The target is an HPt domain-containing protein from a Planctomycetota bacterium.

Target sequence: MLPTRTQPPPIHSSLASDPELGEMVAQFVAELPSRVAWLQRHLDAGDWESLRRATHRMKGAAGSHGFDGLTPHALRLETLLSEGGARKEITAAFQELVVHCRSVTTAAPD

Starting binder sequence: PTLIEIIRGWIKAHQDAAEMVREQIEAAGNSANKEEVRDKGMRSLAQIKRNIQRLEARLERQIAAQ

Structure prediction before any mutation:
């Protein structure tokens, strides 16, 4: 089902080291699988408006928590949904977003 | 963006997350796992409320420091 992909580099938050905000960054990272599952549910149902709205929220949340590496992928998916892109393109863009969500970390790079 | 703009964006993102959690609870209303989804959702809403309070306090301090 998922295409074979080169593993993207880890995505780090620019805010992870802030004493107060770092805790919330960690909470966002921990909740990311649930957000992906919510997007997947809308994709599976063919509910493009709910998928677009949830993707818009993901883009805003990722940007706010300092994960600029995620926002282009969320933007691409959102744009396809807004412009009426084909299901195949929407699915591919969603899969690309998911792959990058899996690369998100609170740890320092190696 | 300035730190004030970042904190305001976080408050907005948390408000949006609360709306999403309420939608998730509603969507699970008749499902077999509805109690689990509701319990997790309610804990998430409580955490979001605490985070907004922390962010509002941080925003206040940041504005005062200008």
């Amino acid at each position: 089902m998922l295409p074979t992909r080169t593993q993207p580099p880890p995505i780090h938050s620019s805010l992870a080291s802030d004493p107060e905000l770092g805790e919330m960054v960690a909470q966002f990272v921990a909740e990311l699988p649930s957000r992906v599952a919510w997007l997947q549910r809308h994709l599976d149902a063919g509910d493009w408006e709910s998928l677009r709205r949830a993707t818009h929220r993901m883009k805003g949340a990722a940007g706010s928590h300092g994960f600029d590496g995620l926002t282009p992928h969320a933007l691409r998916l959102e744009t396809l949904l807004s412009e009426g892109g084909a299901r195949k393109e929407i699915t591919a863009a969603f899969q690309e977003l998911v792959v990058h969500c899996r690369s998100v970390t609170t740890a320092a790079p190696d | 963006p300035t730190l004030i703009e970042i904190i305001r964006g976080w408050i907005k993102a948390h408000q949006d997350a609360a709306e999403m959690v309420r939608e998730q609870i509603e969507a699970a209303g008749n499902s077999a796992n509805k109690e689990e989804v509701r319990d997790k959702g309610m804990r998430s809403l409580a955490q979001i409320k605490r985070n907004i309070q922390r962010l509002e306090a941080r925003l206040e301090r940041q504005i005062a420091a200008q």

All structures and changes in binding described here are computed predictions, not laboratory measurements.

The first variant swaps E to Y at position 23, in the binder's first helix. In the starting design this glutamate lies against the target's W38 and forms salt bridges with its R53 and R57. The swap is predicted to impair binding, and the starting design remains the incumbent, the design against which the next variant is judged. The variant cannot be placed on the target with confidence, so the tyrosine's contacts are unknown. An aromatic ring could in principle suit a tryptophan neighbor, but it probably cannot make up for the loss of a negative charge beside the arginines.

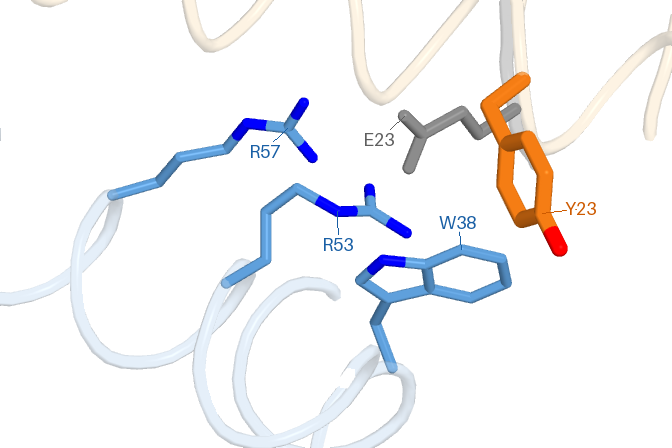
E to Y at position 23, laid onto the earlier design's pose near the target's W38, R53 and R57, with the old side chain gray, the new one orange and target residues blue. Here and below, any dashes link polar atoms that lie close in one sampled model; only those that persist from model to model count as bonds in the text.

One step along the helix comes Q to N at position 24, where the binder's glutamine also rests against the target's W38. Predicted binding is greatly impaired, and the swap is dropped. No reliable arrangement of the complex emerges. Asparagine keeps the amide but is one methylene shorter and less comfortable in a helix, so it may support the contact with the tryptophan less well.

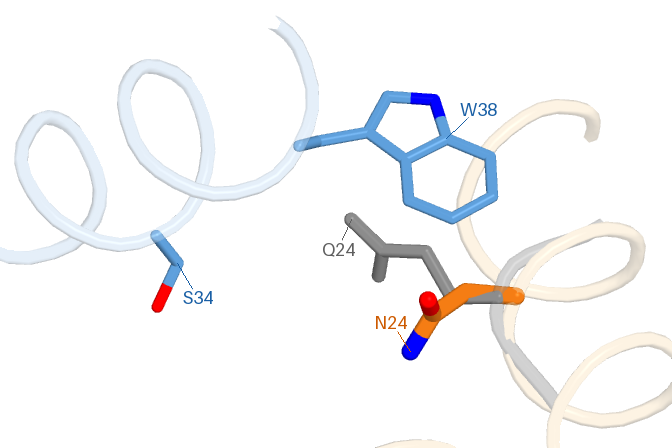
Q to N at position 24, laid onto the earlier design's pose, with the target's S34 and W38.

In the binder's second helix, the next swap is Q to R at position 47. The glutamine only grazes the target's Q27. This variant is predicted to improve binding and becomes the incumbent. The arginine lies along the target's Q27 and forms a salt bridge with its E31, while farther down the helix the binder's R54 gains a salt bridge with the target's E20. A longer, positively charged side chain seems to turn a marginal position into a useful one by reaching an acidic partner.

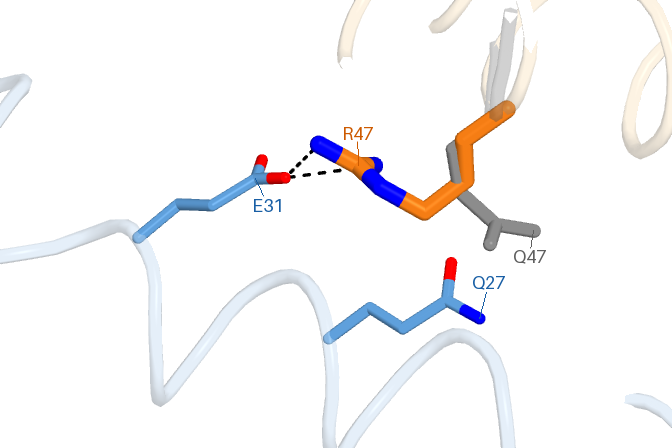
Q to R at position 47, with the target's Q27 and E31.

A turn away, the following variant swaps N to I at position 51. The binder's asparagine touches the target's M24 and hydrogen bonds to its Q27. The change is predicted to impair binding severely and is not kept. Isoleucine still meets M24, but its side chain cannot form the hydrogen bond. The neighbors are affected too: the binder's R47 leaves the target's Q27, and the binder's R54 loses both its salt bridge with the target's E20 and its contact with M24. The small polar residue may help hold this stretch of helix in register.

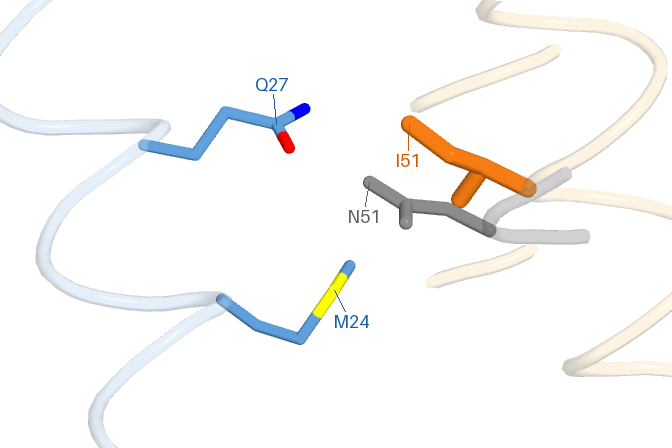
N to I at position 51, with the target's M24 and Q27.

Back in the first helix, E to Q at position 23 replaces the binder glutamate that meets the target's W38, R53 and R57. The prediction is of sharply impaired binding, so the incumbent stands. The position of the variant on the target is uncertain. Because glutamine has nearly the size and shape of glutamate, this comparison points to the negative charge as the feature that matters.

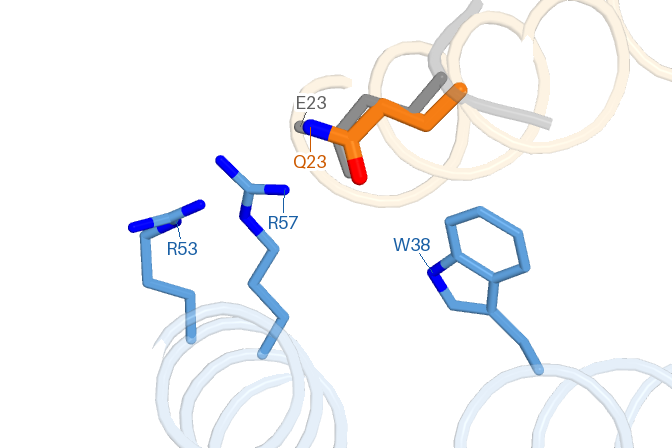
E to Q at position 23, with the target's W38, R53 and R57.

Next is N to L at position 51, again replacing the binder asparagine that contacts the target's M24 and hydrogen bonds to its Q27. Leucine is predicted to impair binding greatly and is set aside. This time there is no dependable model of the complex. Leucine generally suits helices better than isoleucine does, so the shared result suggests that the trouble lies in exchanging a polar amide for a hydrocarbon, even with a methionine nearby.

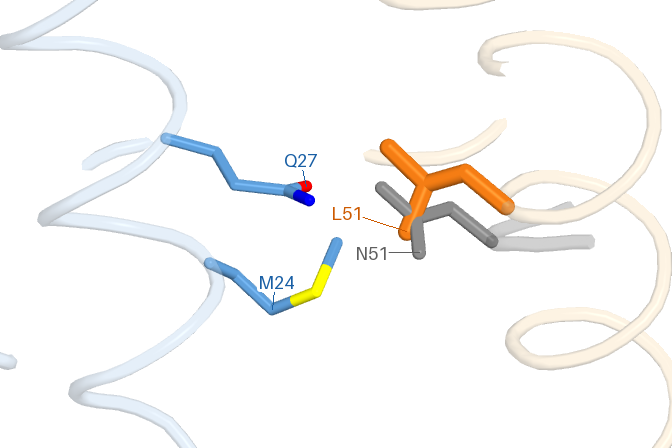
N to L at position 51, with the target's M24 and Q27.

Near the start of the first helix, a variant swaps G to S at position 9. The binder's glycine makes a backbone hydrogen bond to the target's S64. Predicted binding is essentially unchanged, and the incumbent keeps its glycine. Serine preserves the backbone bond and adds a hydrogen bond of its own to S64. There is evidently room for a small side chain, but the new bond may do little more than replace one that the hydroxyl could make with water.

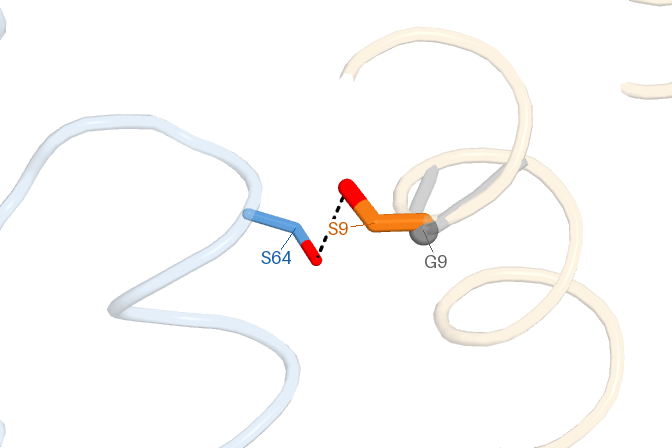
G to S at position 9, with the target's S64.

The swap of E to Y at position 23 now recurs in the binder carrying R47, where the glutamate still touches the target's W38 and pairs with its R53 and R57. It is predicted to impair binding heavily and is discarded. Once more the complex cannot be modelled with confidence. The salt bridges gained on the second helix apparently do not compensate for those removed from the first.

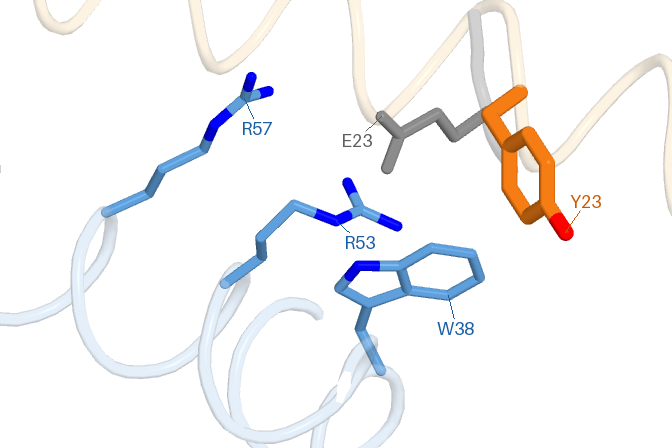
E to Y at position 23, with the target's W38, R53 and R57.

The next variant swaps A to G at position 27. In the incumbent, this binder alanine sits against the target's W38, and its backbone hydrogen bonds to the target's R41. Binding is predicted to be much impaired, and alanine stays. The binder shifts on the target, leaving the glycine with only a glancing contact to the target's R53. The binder's D16 parts from the target's R57, and the binder's M20 from the target's R35 and W38. Removing a single methyl group takes away a snug contact and makes the helix more flexible, either of which could unseat it.

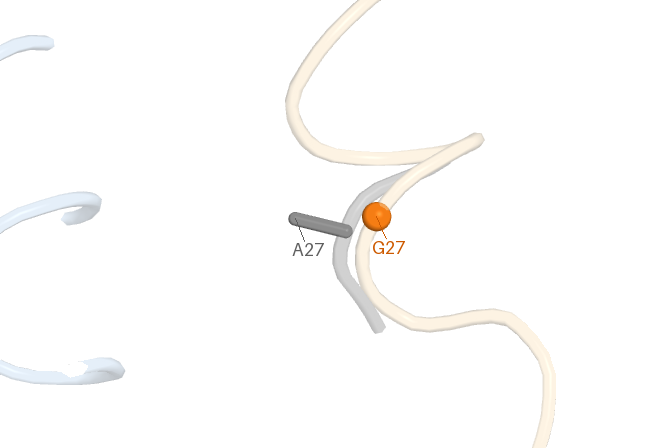
A to G at position 27, with the old binder laid onto the new pose and no target residue close enough to be drawn.

With A to V at position 13, the edit falls on a binder alanine that touches the target's A61. The swap is predicted to improve binding, and this variant takes over as the incumbent, carrying both V13 and R47. Valine keeps the contact with A61. Elsewhere the binder's M20 gains a contact with the target's R57, while the backbone hydrogen bond from the binder's G9 to the target's S64 disappears. The contacts alone do not settle the reason, but a slightly larger nonpolar side chain plausibly fills the space over the target's small alanine more completely.

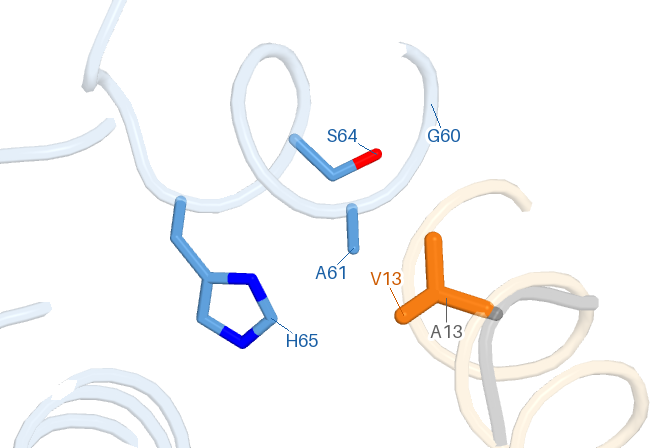
A to V at position 13, with the target's G60, A61, S64 and H65.

In this incumbent, the binder's E23 touches the target's W38 and forms a salt bridge with R57, though no longer with R53. The next swap is E to I at position 23. A large impairment of binding is predicted, and the variant is not carried forward. Its placement on the target is unreliable. Isoleucine offers nonpolar surface to the tryptophan but no charge to the arginine, which fits the earlier results at this position.

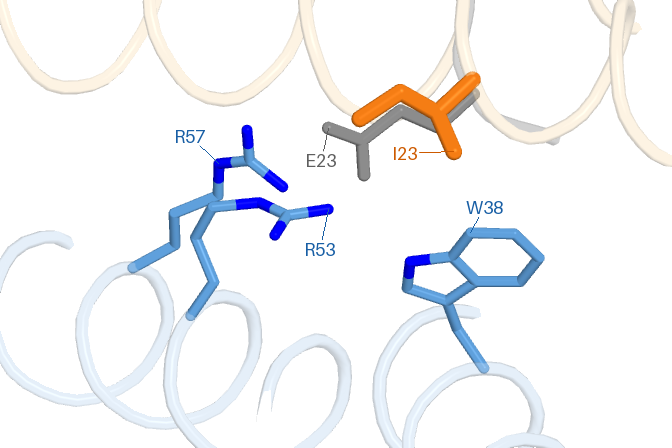
E to I at position 23, laid onto the earlier design's pose, with the target's W38, R53 and R57.

E to Y at position 23 is then tested in the same background, removing the glutamate that adjoins the target's W38 and R57. Here too the swap is predicted to impair binding greatly, and the incumbent is unchanged. No trustworthy complex results. Tyrosine has now fared poorly in each background, suggesting a mismatch with this site regardless of the edits made elsewhere.

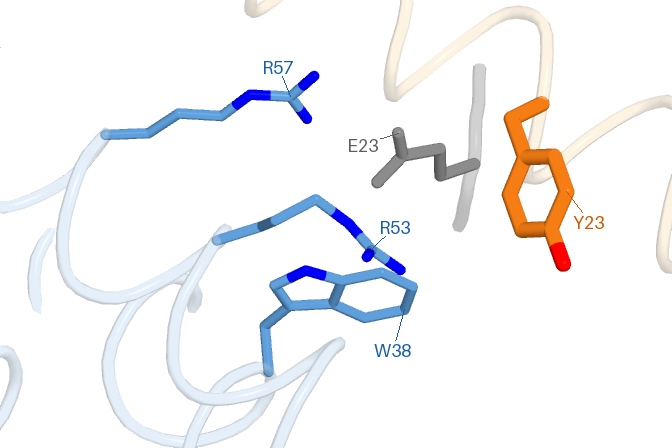
E to Y at position 23, with the target's W38, R53 and R57.

The following variant swaps Q to L at position 24, the binder glutamine that lies against the target's W38. Predicted binding is severely impaired, so glutamine is retained. The variant finds no well-defined position on the target. Leucine would seem a natural partner for a tryptophan, and the known contacts do not explain the result. Taken with asparagine, it suggests that the site needs glutamine's combination of reach and a polar tip.

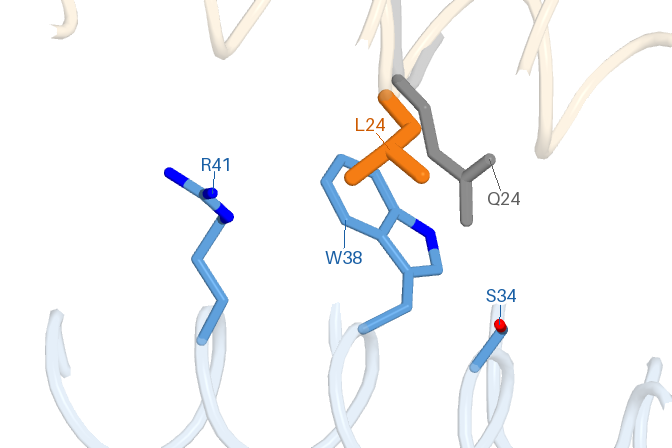
Q to L at position 24, with the target's S34, W38 and R41.

E to Q at position 23 returns, now in the binder with V13, where the glutamate contacts the target's W38 and pairs with its R57. This swap is predicted to impair binding by a wide margin and is left behind. Here the new contacts can be read: glutamine still touches W38, but the salt bridge is gone, and the binder's M20 loses its contact with the target's R57. Keeping the tryptophan contact is apparently not enough without the charge.

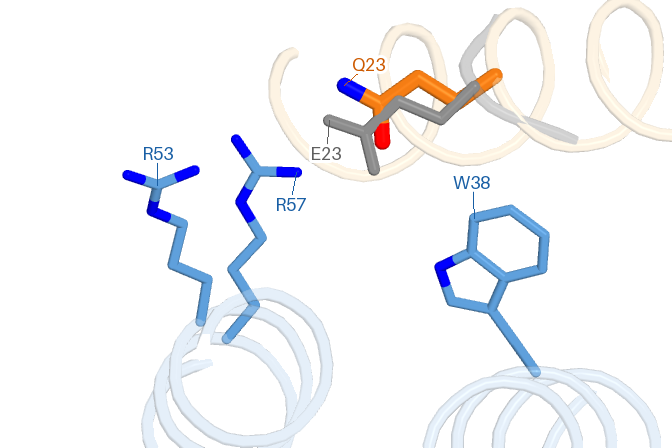
E to Q at position 23, with the target's W38, R53 and R57.

Another variant swaps V to Y at position 13, where the binder's valine rests on the target's A61. The prediction is that binding is greatly impaired, and valine remains. Yet tyrosine makes extensive contacts, touching the target's F28, R35, A61 and H65 and hydrogen bonding to its E31 and R35. The binder's E19 also gains a contact with the target's R57, but the binder's A27 comes away from the target's W38. The bulky ring may prop the helix out of its preferred seat, so that a richer set of local contacts costs a better overall fit.

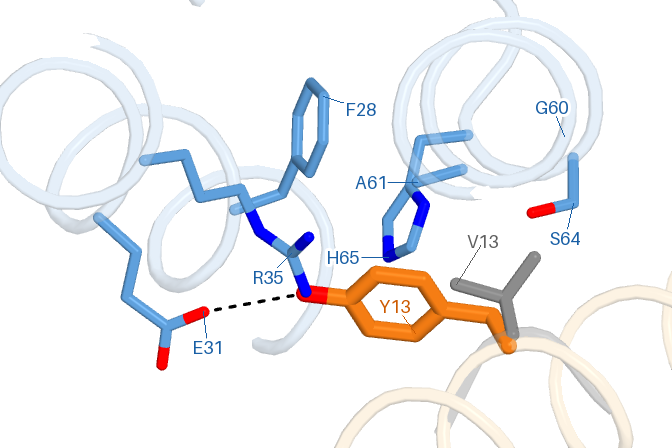
V to Y at position 13, with the target's F28, E31, R35, A61 and H65 among the residues drawn.

A turn earlier in the helix comes W to F at position 10. In the incumbent, the binder's tryptophan lies among the target's L21, M24, V25, S64 and H65 and hydrogen bonds to the backbone of S64. The swap is predicted to improve binding greatly, and the variant becomes the incumbent. Phenylalanine gives up the hydrogen bond and the contact with V25, keeps the other neighbors and reaches the target's loop residue L15. The smaller ring probably settles more comfortably into this largely nonpolar pocket, with fit counting for more than the lost bond.

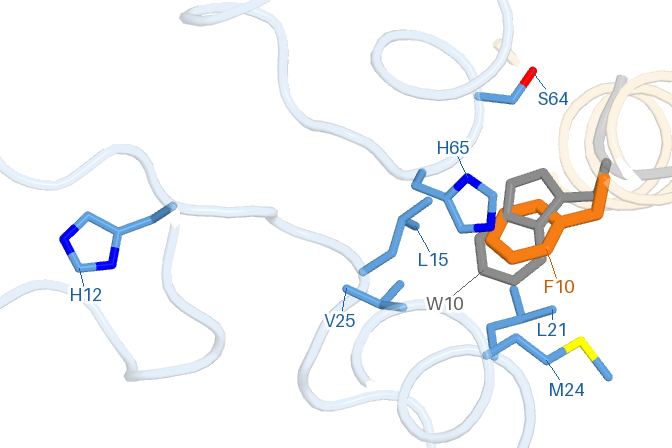
W to F at position 10, with the target's L15, L21, M24, V25, S64 and H65 among the residues drawn.

This variant is the best design overall. It carries Q to R at position 47, A to V at position 13 and W to F at position 10. Together these swaps are predicted to improve binding greatly over the starting design, and the interface is modelled with confidence.

Final binder sequence: PTLIEIIRGFIKVHQDAAEMVREQIEAAGNSANKEEVRDKGMRSLARIKRNIQRLEARLERQIAAQ

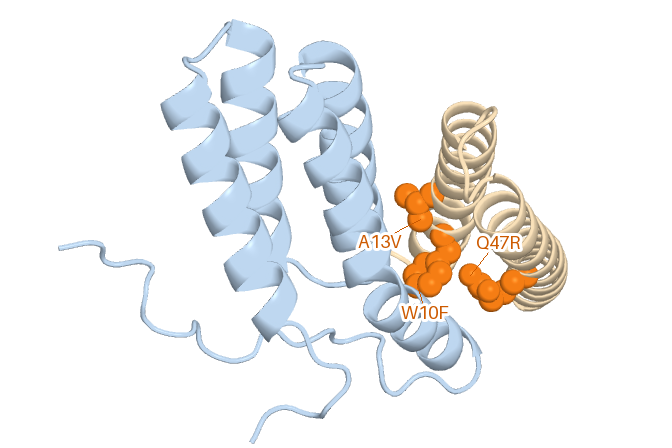
The whole final complex, with the target pale blue, the binder pale orange and the side chains that differ from the start shown as orange spheres.

For this target, the predictions favor nonpolar side chains of carefully matched size early in the binder's first helix. Phenylalanine is preferred to tryptophan at position 10, in the pocket lined by the target's L15, L21, M24, S64 and H65. At position 13, valine covers the target's G60, A61 and S64 in the final model and does better than either alanine or tyrosine. Farther along, the favored design keeps the binder's M20, Q24 and A27 around the target's W38, and a negatively charged glutamate at position 23 facing the target's R57.

On the second helix, the predictions favor arginine at position 47 opposite the target's E31, and a polar asparagine at position 51 to hydrogen bond with the target's Q27. The binder's R54, R58 and R61 pair with the target's acidic patch of D18, E20 and E23, although no variant tests them. The changes to avoid, on these predictions, are removing the charge at position 23, shortening position 24 or making it nonpolar, putting glycine at 27, placing a hydrocarbon side chain at 51 and crowding position 13 with a large ring. An added hydrogen bond, as at position 9 or 13, does not by itself improve predicted binding.